User: My target is a bacterial HEPN domain-containing protein: MTARKLNWNRWMQDGDQFLKGATPKGVKSILGNTVRYNLLSMSLEGYIMAILDYHHNMPQNHTYSDLIYGLEEVMPIDETLKTRILKYENIQSICSLEKYHRSEPTDEDLVDLFGAIQEISKMAHETCIASI
The starting design is this antibody Fv: VH: QITLKESGPTLVKPTQTLTLTCTFSGFSMSDENVIVSWIRQPPGKALEWLASISNADFKGNNPSLKSRLTVTKDTSKNQVVLTMTNMDPVDTATYYCARPQKTDEPGEDDAIWGQGTLVTVSS VL: DIQMTQSPSSLSTSVGDRVTITCRASQDIYNKLAWYQQKPGKAPKLLIYAASKLYSGVASRFSGSGSGTDFTFTISSLQPEDVATYFCQQYLRPPVTFGQGTKLEIK

Predicted starting complex, target first:
């Protein structure tokens, strides 16, 4: 009936939009760190899903691990970058179970995650646009 | 059916700027998930990707040429325009615009090329 | 950047012969490789994608195989209309890059 439709363009736009929403603005950011972490997580999902849609390798679940596993099936990823991203997968669940630990990621955690997602953003833009 | 056609000068002097226009039909830059790409082929040599632009204005340039290339679109005219500065005789090639293979499952509307235009760079 | 190296540069065979062309990538490109046919004065035509999948409308005598860095293109029985230049292309990541081509002629 209809030609197959790719969603990579919409996934990429979502990646950009959520990354922009999570951008640090010095010490005067009005967003709490849990909200910023969630925006970064949605940004990461957008960028990786754009790559995976381009390569027809859509995962069933969208955890950081599921996204990275799917990505590794279609292209190499720097081990340092992979480790940086996976470091933050379960940060919320740890905090919810322990009364004496912080319940939110630190500002330093979010700066690191933001930088890692910028590298993923570059990969997604280069992969999906530079086709022939 | 989808068609693309390249137009512009066939002879350019060294240091001049080349401007090529891709005019297409059978699709629009207002459609979703559309990419138009520019590729060139020097006589007897391999194809070289130059630049691409999407309907959402995402752009990619070959990093070996990035400072020389600009790609833009005009959705109302069904056109994509390539500008390449500081032309040199080594840039003599056939220049193509195309709907690329942008997925691992290309349909009948993918991998469609224009006929190409030879651009000669000479004094 | 990912370099693509083809072999041979040219090939002259007889109608009905089996033709084999190879392509090597400088890095693992998984199966993200395409094969194109280009006749003189014409734009390239896609034949094979994903290393081994036949593009719509392409004759079944054309086939591809391989993964990783080493890829093979085969014409099972050469026909007169197959006189052309053939080249591979990786599309794993930018810049997308092409093999230098193999010119196929009939003796």
């Amino acid at each position: 009936m209809t030609a197959r439709k790719l969603n990579w363009n919409r996934w990429m736009q979502d990646g950009d939009q959520f990354l922009k929403g999570a951008t640090p603005k010095g010490v005067k950011s009005i967003l709490g760190n849990t909200v910023r972490y969630n925006l970064l997580s949605m940004s990461l999902e957008g960028y990786i899903m754009a790559i995976l849609d381009y390569h027809h390798n859509m995962p069933q679940n969208h955890t950081y691990s599921d996204l990275i596993y799917g990505l590794e099936e279609v292209m190499p990823i720097d081990e340092t970058l992979k480790t940086r991203i996976l470091k933050y997968e379960n940060i919320q669940s740890i905090c919810s179970l322990e009364k004496y630990h912080r319940s939110e990621p630190t500002d330093e955690d979010l700066v690191d995650l933001f930088g890692a997602i910028q590298e993923i953003s570059k990969m997604a833009h280069e992969t999906c646009i530079a086709s022939i | 059916q989808i068609t693309l056609k390249e137009s512009g000068p066939t002879l350019v002097k060294p240091t001049q700027t080349l401007t090529l226009t891709c005019t297409f039909s059978g699709f629009s830059m207002s459609d979703e998930n559309v990419i138009v790409s520019w590729i060139r082929q020097p006589p007897g040599k391999a194809l070289e990707w130059l630049a691409s632009i999407s309907n959402a204005d995402f752009k990619g340039n070959n990093p070996s040429l990035k400072s020389r290339l600009t790609v833009t679109k005009d959705t109302s005219k069904n056109q994509v325009v390539l500008t390449m500065t500081n032309m040199d005789p080594v840039d003599t090639a056939t220049y193509y615009c195309a709907r690329p293979q942008k997925t691992d499952e290309p349909g009948e509307d993918d991998a469609i090329w224009g006929q190409g235009t030879l651009v000669t760079v000479s004094s | 950047d990912i370099q693509m190296t083809q072999s041979p540069s040219s090939l002259s065979t007889s109608v009905g012969d089996r033709v084999t062309i190879t392509c090597r990538a400088s890095q693992d490109i998984y199966n993200k490789l395409a094969w194109y046919q280009q006749k003189p004065g014409k734009a390239p035509k896609l034949l094979i994608y994903a290393a081994s999948k036949l593009y719509s409308g392409v004759a079944s005598r054309f086939s591809g195989s391989g993964s990783g860095t080493d890829f093979t293109f085969t014409i099972s029985s050469l026909q007169p209309e197959d006189v052309a230049t053939y080249f591979c292309q990786q599309y794993l990541r930018p810049p997308v890059t092409f093999g230098q081509g193999t010119k196929l002629e009939i003796k």
How does it sit on the target?

Reply: All structures and binding outcomes here come from prediction, not measurement. HC and LC mark the antibody's heavy and light chains, each numbered sequentially.

The target's last residue, Ile132, nestles between the chains, against HC Pro100, HC Trp113 and LC Phe98, among others. HC Phe58 lies on target Met12, Gln13, His125 and Ile129, while LC Tyr30 covers target Glu73 through Pro76. This is our first baseline.

User: Up, down or flat: how does HC P100L affect predicted binding?

Reply: Down. In CDR-H3, HC Pro100 rests against target Ser131 and Ile132. With leucine, the complex cannot be modelled reliably, so there are no new contacts to explain the drop. Proline stays.

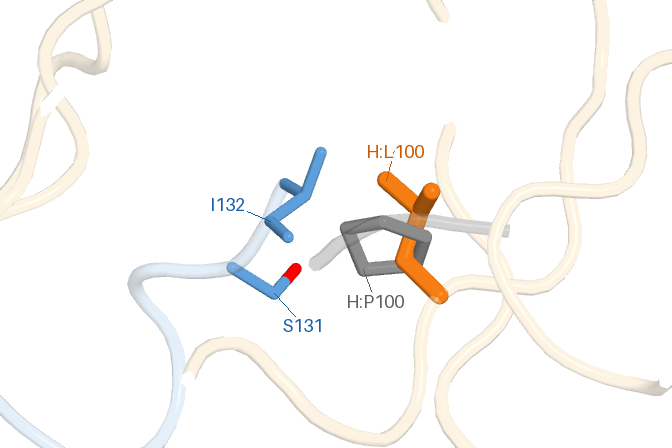
HC P100L beside target Ser131 and Ile132, with the old side chain gray, the new one orange and target residues blue. Here and below, any dashes link polar atoms that lie close in one sampled model; the text follows the consensus of the predictions, so the two can differ.

User: Is HC S37D an improvement?

Reply: No, a predicted regression. HC Ser37, in CDR-H1, hydrogen-bonds to the backbone of target Ser131. The aspartate design has no dependable placement, perhaps because a charge fits poorly in this enclosed spot. Serine remains.

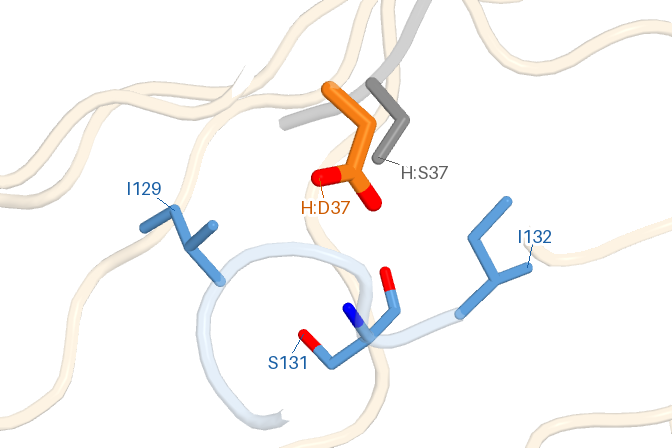
HC S37D with target Ile129, Ser131 and Ile132.

User: If we swap in LC P94V, does the antibody hold on any differently?

Reply: Yes, it is predicted to hold on better. The CDR-L3 proline touches target Glu126 and Ala130. Valine keeps both, adds Ile129 and makes a backbone-to-backbone hydrogen bond with Glu126, plausibly through the amide hydrogen that proline lacks. This design becomes the baseline.

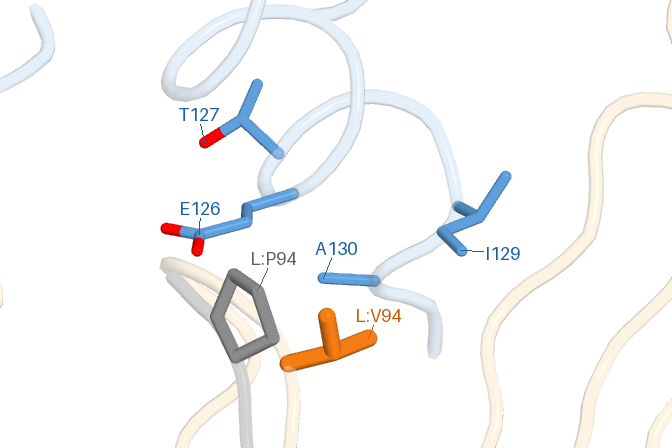
LC P94V with target Glu126, Thr127, Ile129 and Ala130.

User: Would HC P100M loosen the grip?

Reply: No, the modelled grip stays about the same. Methionine meets target Ser131 and Ile132 as proline does, so its longer chain seems to add little. The baseline stands.

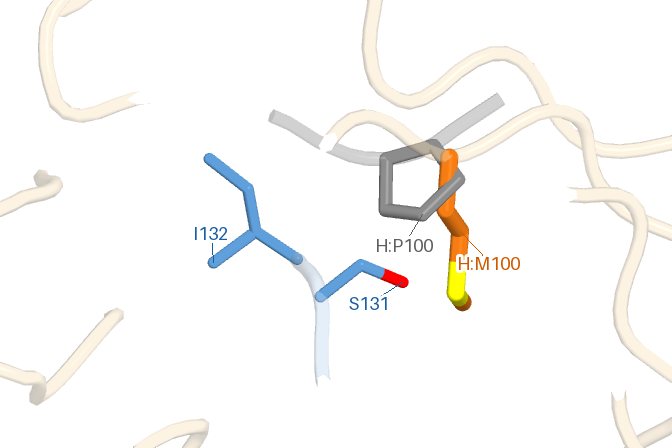
HC P100M with target Ser131 and Ile132.

User: Does HC E32D send binding up, down or leave it flat?

Reply: Flat, by prediction. In the baseline, this CDR-H1 glutamate touches and hydrogen-bonds to target Asn7, whereas the shorter aspartate only grazes Asn9. That bond appears dispensable, but the mutation is not adopted.

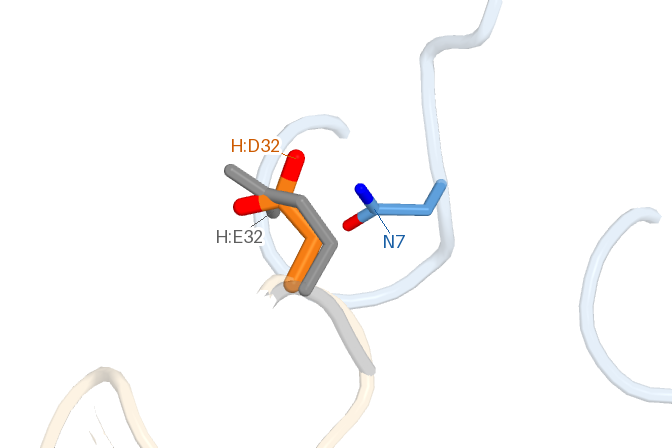
HC E32D with target Asn7.

User: Does HC F58N improve binding?

Reply: No, computed binding is neither better nor worse. The CDR-H2 phenylalanine lies against target Asn9, Met12, Gln13 and His125. Asparagine instead hydrogen-bonds to the side chain and backbone of His125, which may offset the lost packing. Phenylalanine stays.

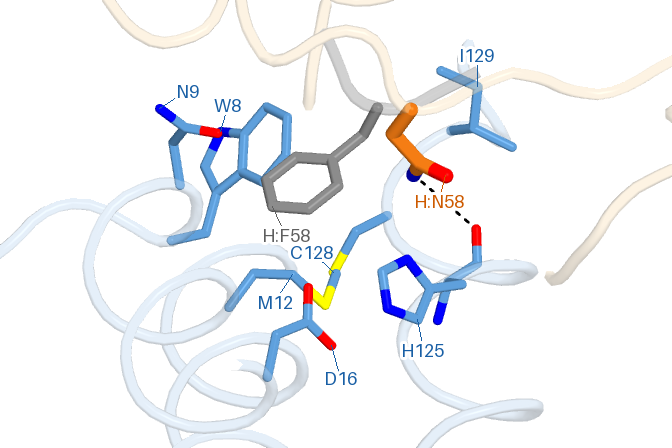
HC F58N with target Asn9, Met12 and His125.

User: Does LC L92N change the hold?

Reply: Yes, it is expected to lose some hold. LC Leu92, in CDR-L3, leans on target Met75, and its backbone hydrogen-bonds to Thr127. Asparagine keeps neither interaction and merely skims the surface, suggesting that a small polar group suits this patch less well. Leucine is retained.

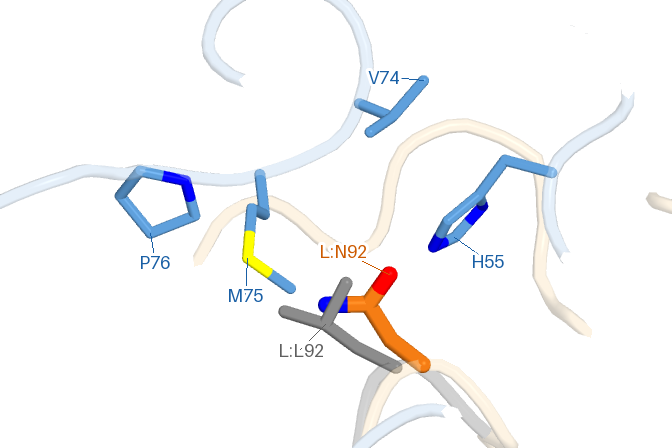
LC L92N with target His55, Val74, Met75 and Pro76.

User: Would a design with HC S52W lose grip?

Reply: No, its predicted grip is much the same. This CDR-H2 serine hardly reaches target Ile129 in the baseline. Tryptophan settles against it, but HC Pro100 loses contact with target Ser131 and Ile132, possibly cancelling the benefit. The baseline is unchanged.

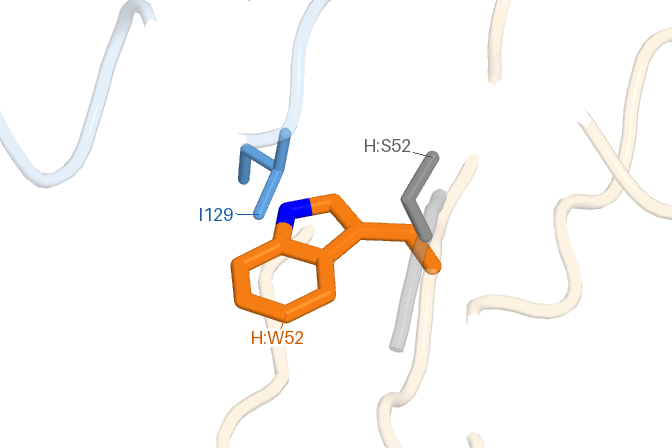
HC S52W with target Ile129.

User: Up, down or flat for LC L92E?

Reply: Down, in the prediction. Like asparagine, glutamate gives up the packing with target Met75 and the backbone bond to Thr127, leaving only glancing contacts. Both results point to a hydrophobic preference, and leucine stays.

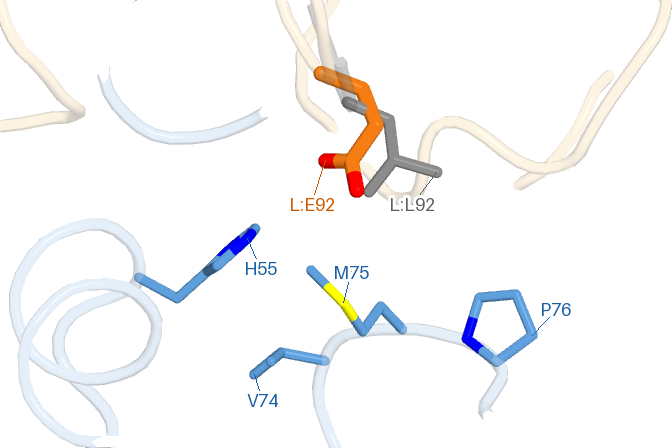
LC L92E with target His55, Val74, Met75 and Pro76.

User: Does HC F58Y represent an improvement?

Reply: No, modelled binding is about level. Tyrosine keeps the ring against target Met12, Gln13 and His125, and adds hydrogen bonds to Asp16 and the Gln13 backbone. These may only repay the cost of taking the polar groups out of water. It is not carried forward.

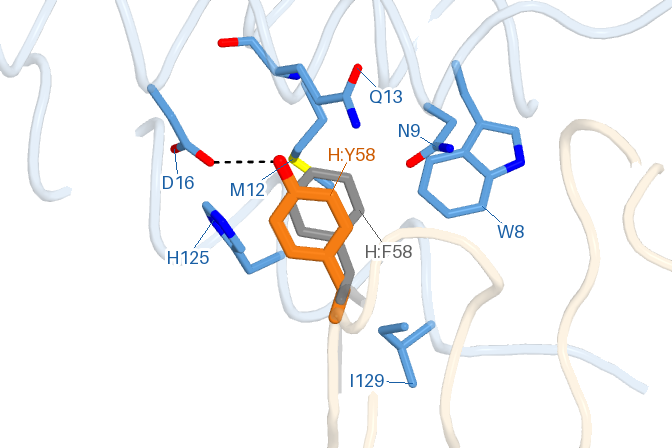
HC F58Y with target Met12, Gln13, Asp16 and His125.

User: With HC P100T swapped in, is the hold any different?

Reply: Yes, the computed hold is better. Threonine preserves the packing against target Ser131 and Ile132 and adds a hydrogen bond to Ser131. Proline, leucine and methionine have no hydroxyl to offer, which may explain its advantage. It joins LC P94V in the baseline.

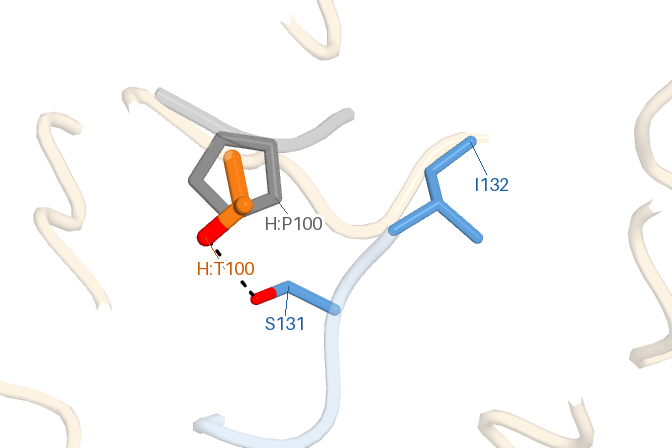
HC P100T with target Ser131 and Ile132.

User: If LC V94K were made, would it lose grip?

Reply: Yes, the predicted grip loosens greatly. Lysine keeps the backbone bond and packing with target Glu126 but loses valine's contacts with Ile129 and Ala130. A long, charged side chain probably suits that nonpolar pair badly. Valine stays.

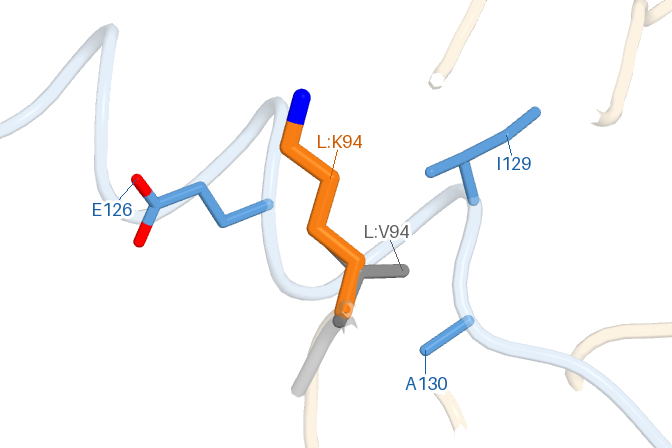
LC V94K with target Glu126, Ile129 and Ala130.

User: And LC V94H: up, down or flat?

Reply: Predicted binding goes down. Histidine retains valine's contacts with target Glu126, Ile129 and Ala130 and even hydrogen-bonds to the Ile129 backbone, so local contacts do not explain the result. Losses elsewhere, including those of HC Asn33 with target Leu6 and Asn9, may contribute. The baseline keeps valine.

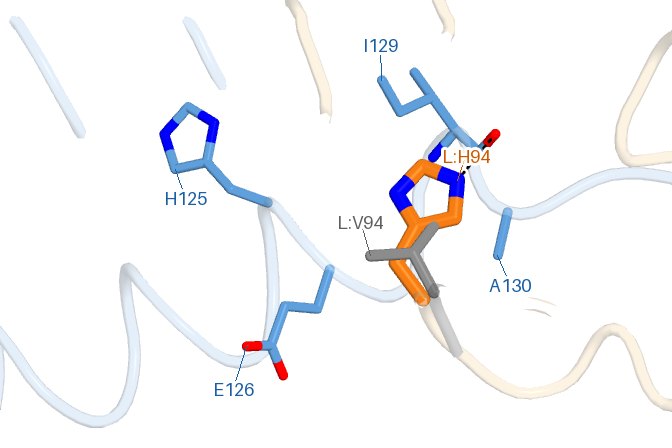
LC V94H with target His125, Glu126, Ile129 and Ala130.

User: Is HC T103W an improvement on the baseline?

Reply: No, it is modelled as a regression. This CDR-H3 threonine now only brushes target Tyr54 and Ile132. Tryptophan lies against target Lys5 and Leu6, while HC Asn33 parts from Leu6, and both HC Asn33 and HC Ser54 lose hydrogen bonds to target Asn9. The bulky ring may unsettle those interactions, and it is left out.

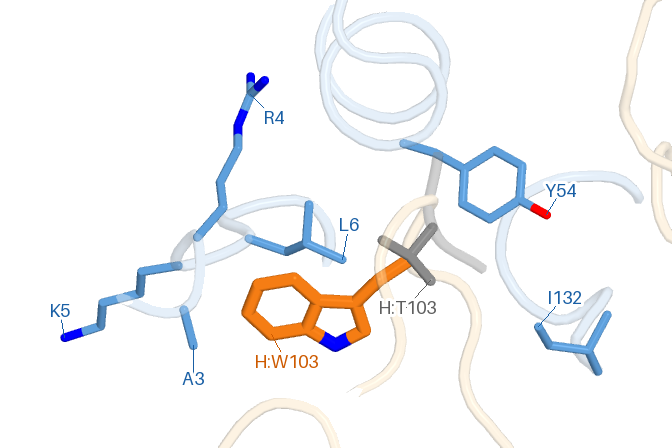
HC T103W with target Lys5, Leu6, Tyr54 and Ile132.

User: Does the antibody hold on differently with HC S52D?

Reply: Yes, its predicted hold is far weaker. The serine contacts target Ile129 in the current baseline, and aspartate yields no trustworthy binding arrangement. Since tryptophan is tolerated on an earlier baseline, charge beside a hydrophobic residue is a likelier cause than size. Serine remains.

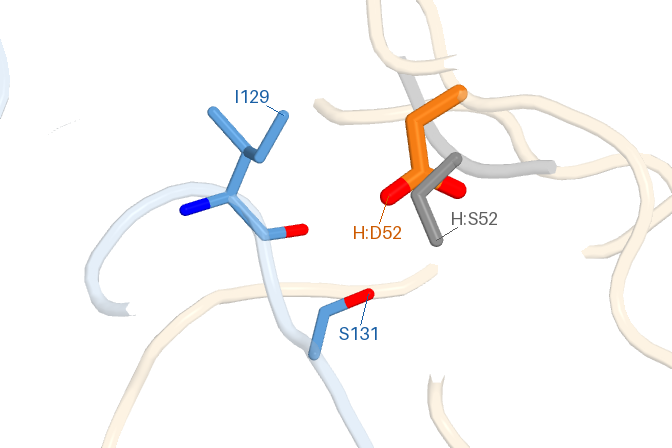
HC S52D with target Ile129 and Ser131.

User: Would HC A111I cost any grip?

Reply: No, the grip is expected to tighten. This CDR-H3 alanine scarcely reaches target Ile132, whereas isoleucine sits against it. Better hydrophobic cover for the target's last residue is a plausible reason, though other contacts shift too. The mutation enters the baseline.

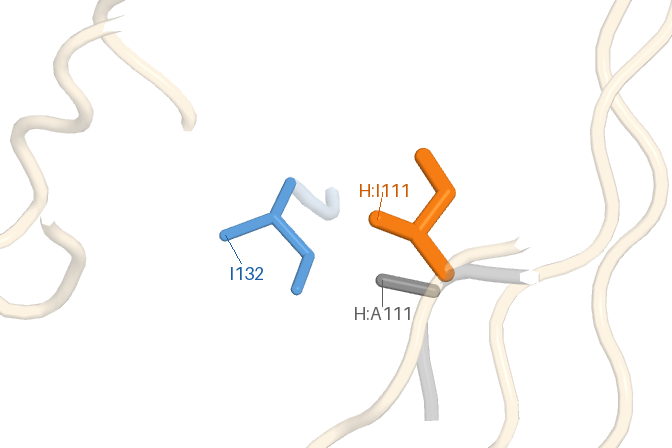
HC A111I with target Ile132.

User: Is binding up, down or flat with HC D110W?

Reply: Flat, as computed. At this CDR-H3 position, aspartate and tryptophan both make only faint contact with target Ile132, so the ring seems to find nothing useful. The baseline stands.

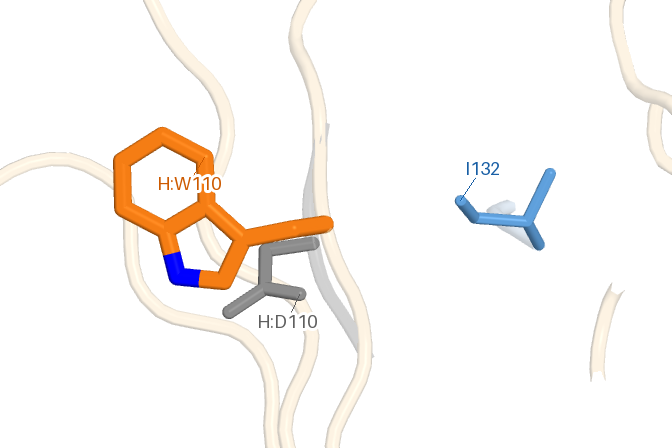
HC D110W with target Ile132.

User: Which design is best overall?

Reply: The one combining LC P94V, HC P100T and HC A111I, which has a confidently modelled interface and is predicted to bind far better than the start: VH: QITLKESGPTLVKPTQTLTLTCTFSGFSMSDENVIVSWIRQPPGKALEWLASISNADFKGNNPSLKSRLTVTKDTSKNQVVLTMTNMDPVDTATYYCARTQKTDEPGEDDIIWGQGTLVTVSS VL: DIQMTQSPSSLSTSVGDRVTITCRASQDIYNKLAWYQQKPGKAPKLLIYAASKLYSGVASRFSGSGSGTDFTFTISSLQPEDVATYFCQQYLRVPVTFGQGTKLEIK

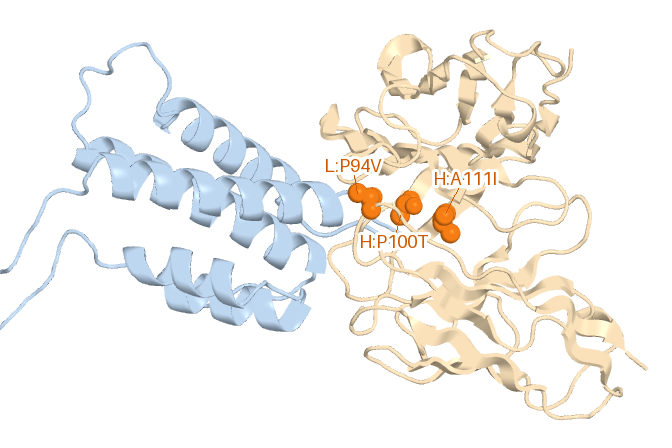
The whole final complex, with the target pale blue, the antibody pale orange and side chains that differ from the start as orange spheres.

User: What does this target want from a binder?

Reply: The predictions favor a close fit around the target's C-terminal stretch, Glu126 to Ile132. At LC 94, they prefer a compact hydrophobic residue that touches target Ile129 and Ala130 while its backbone bonds to Glu126. At HC 100, they prefer a small side chain able to hydrogen-bond with target Ser131, and at HC 111, an aliphatic one long enough to reach target Ile132. Leucine fares better at LC 92 than either polar replacement, although its contact with target Met75 is absent from the final model.

HC 58 accepts aromatic packing or hydrogen bonding, and the mutations at HC 32 and HC 110 matter little. The predictions weigh most heavily against charge near target Ile129, as with lysine at LC 94 or aspartate at HC 52. They also disfavor aspartate at HC 37, leucine at HC 100, tryptophan at HC 103 and histidine at LC 94.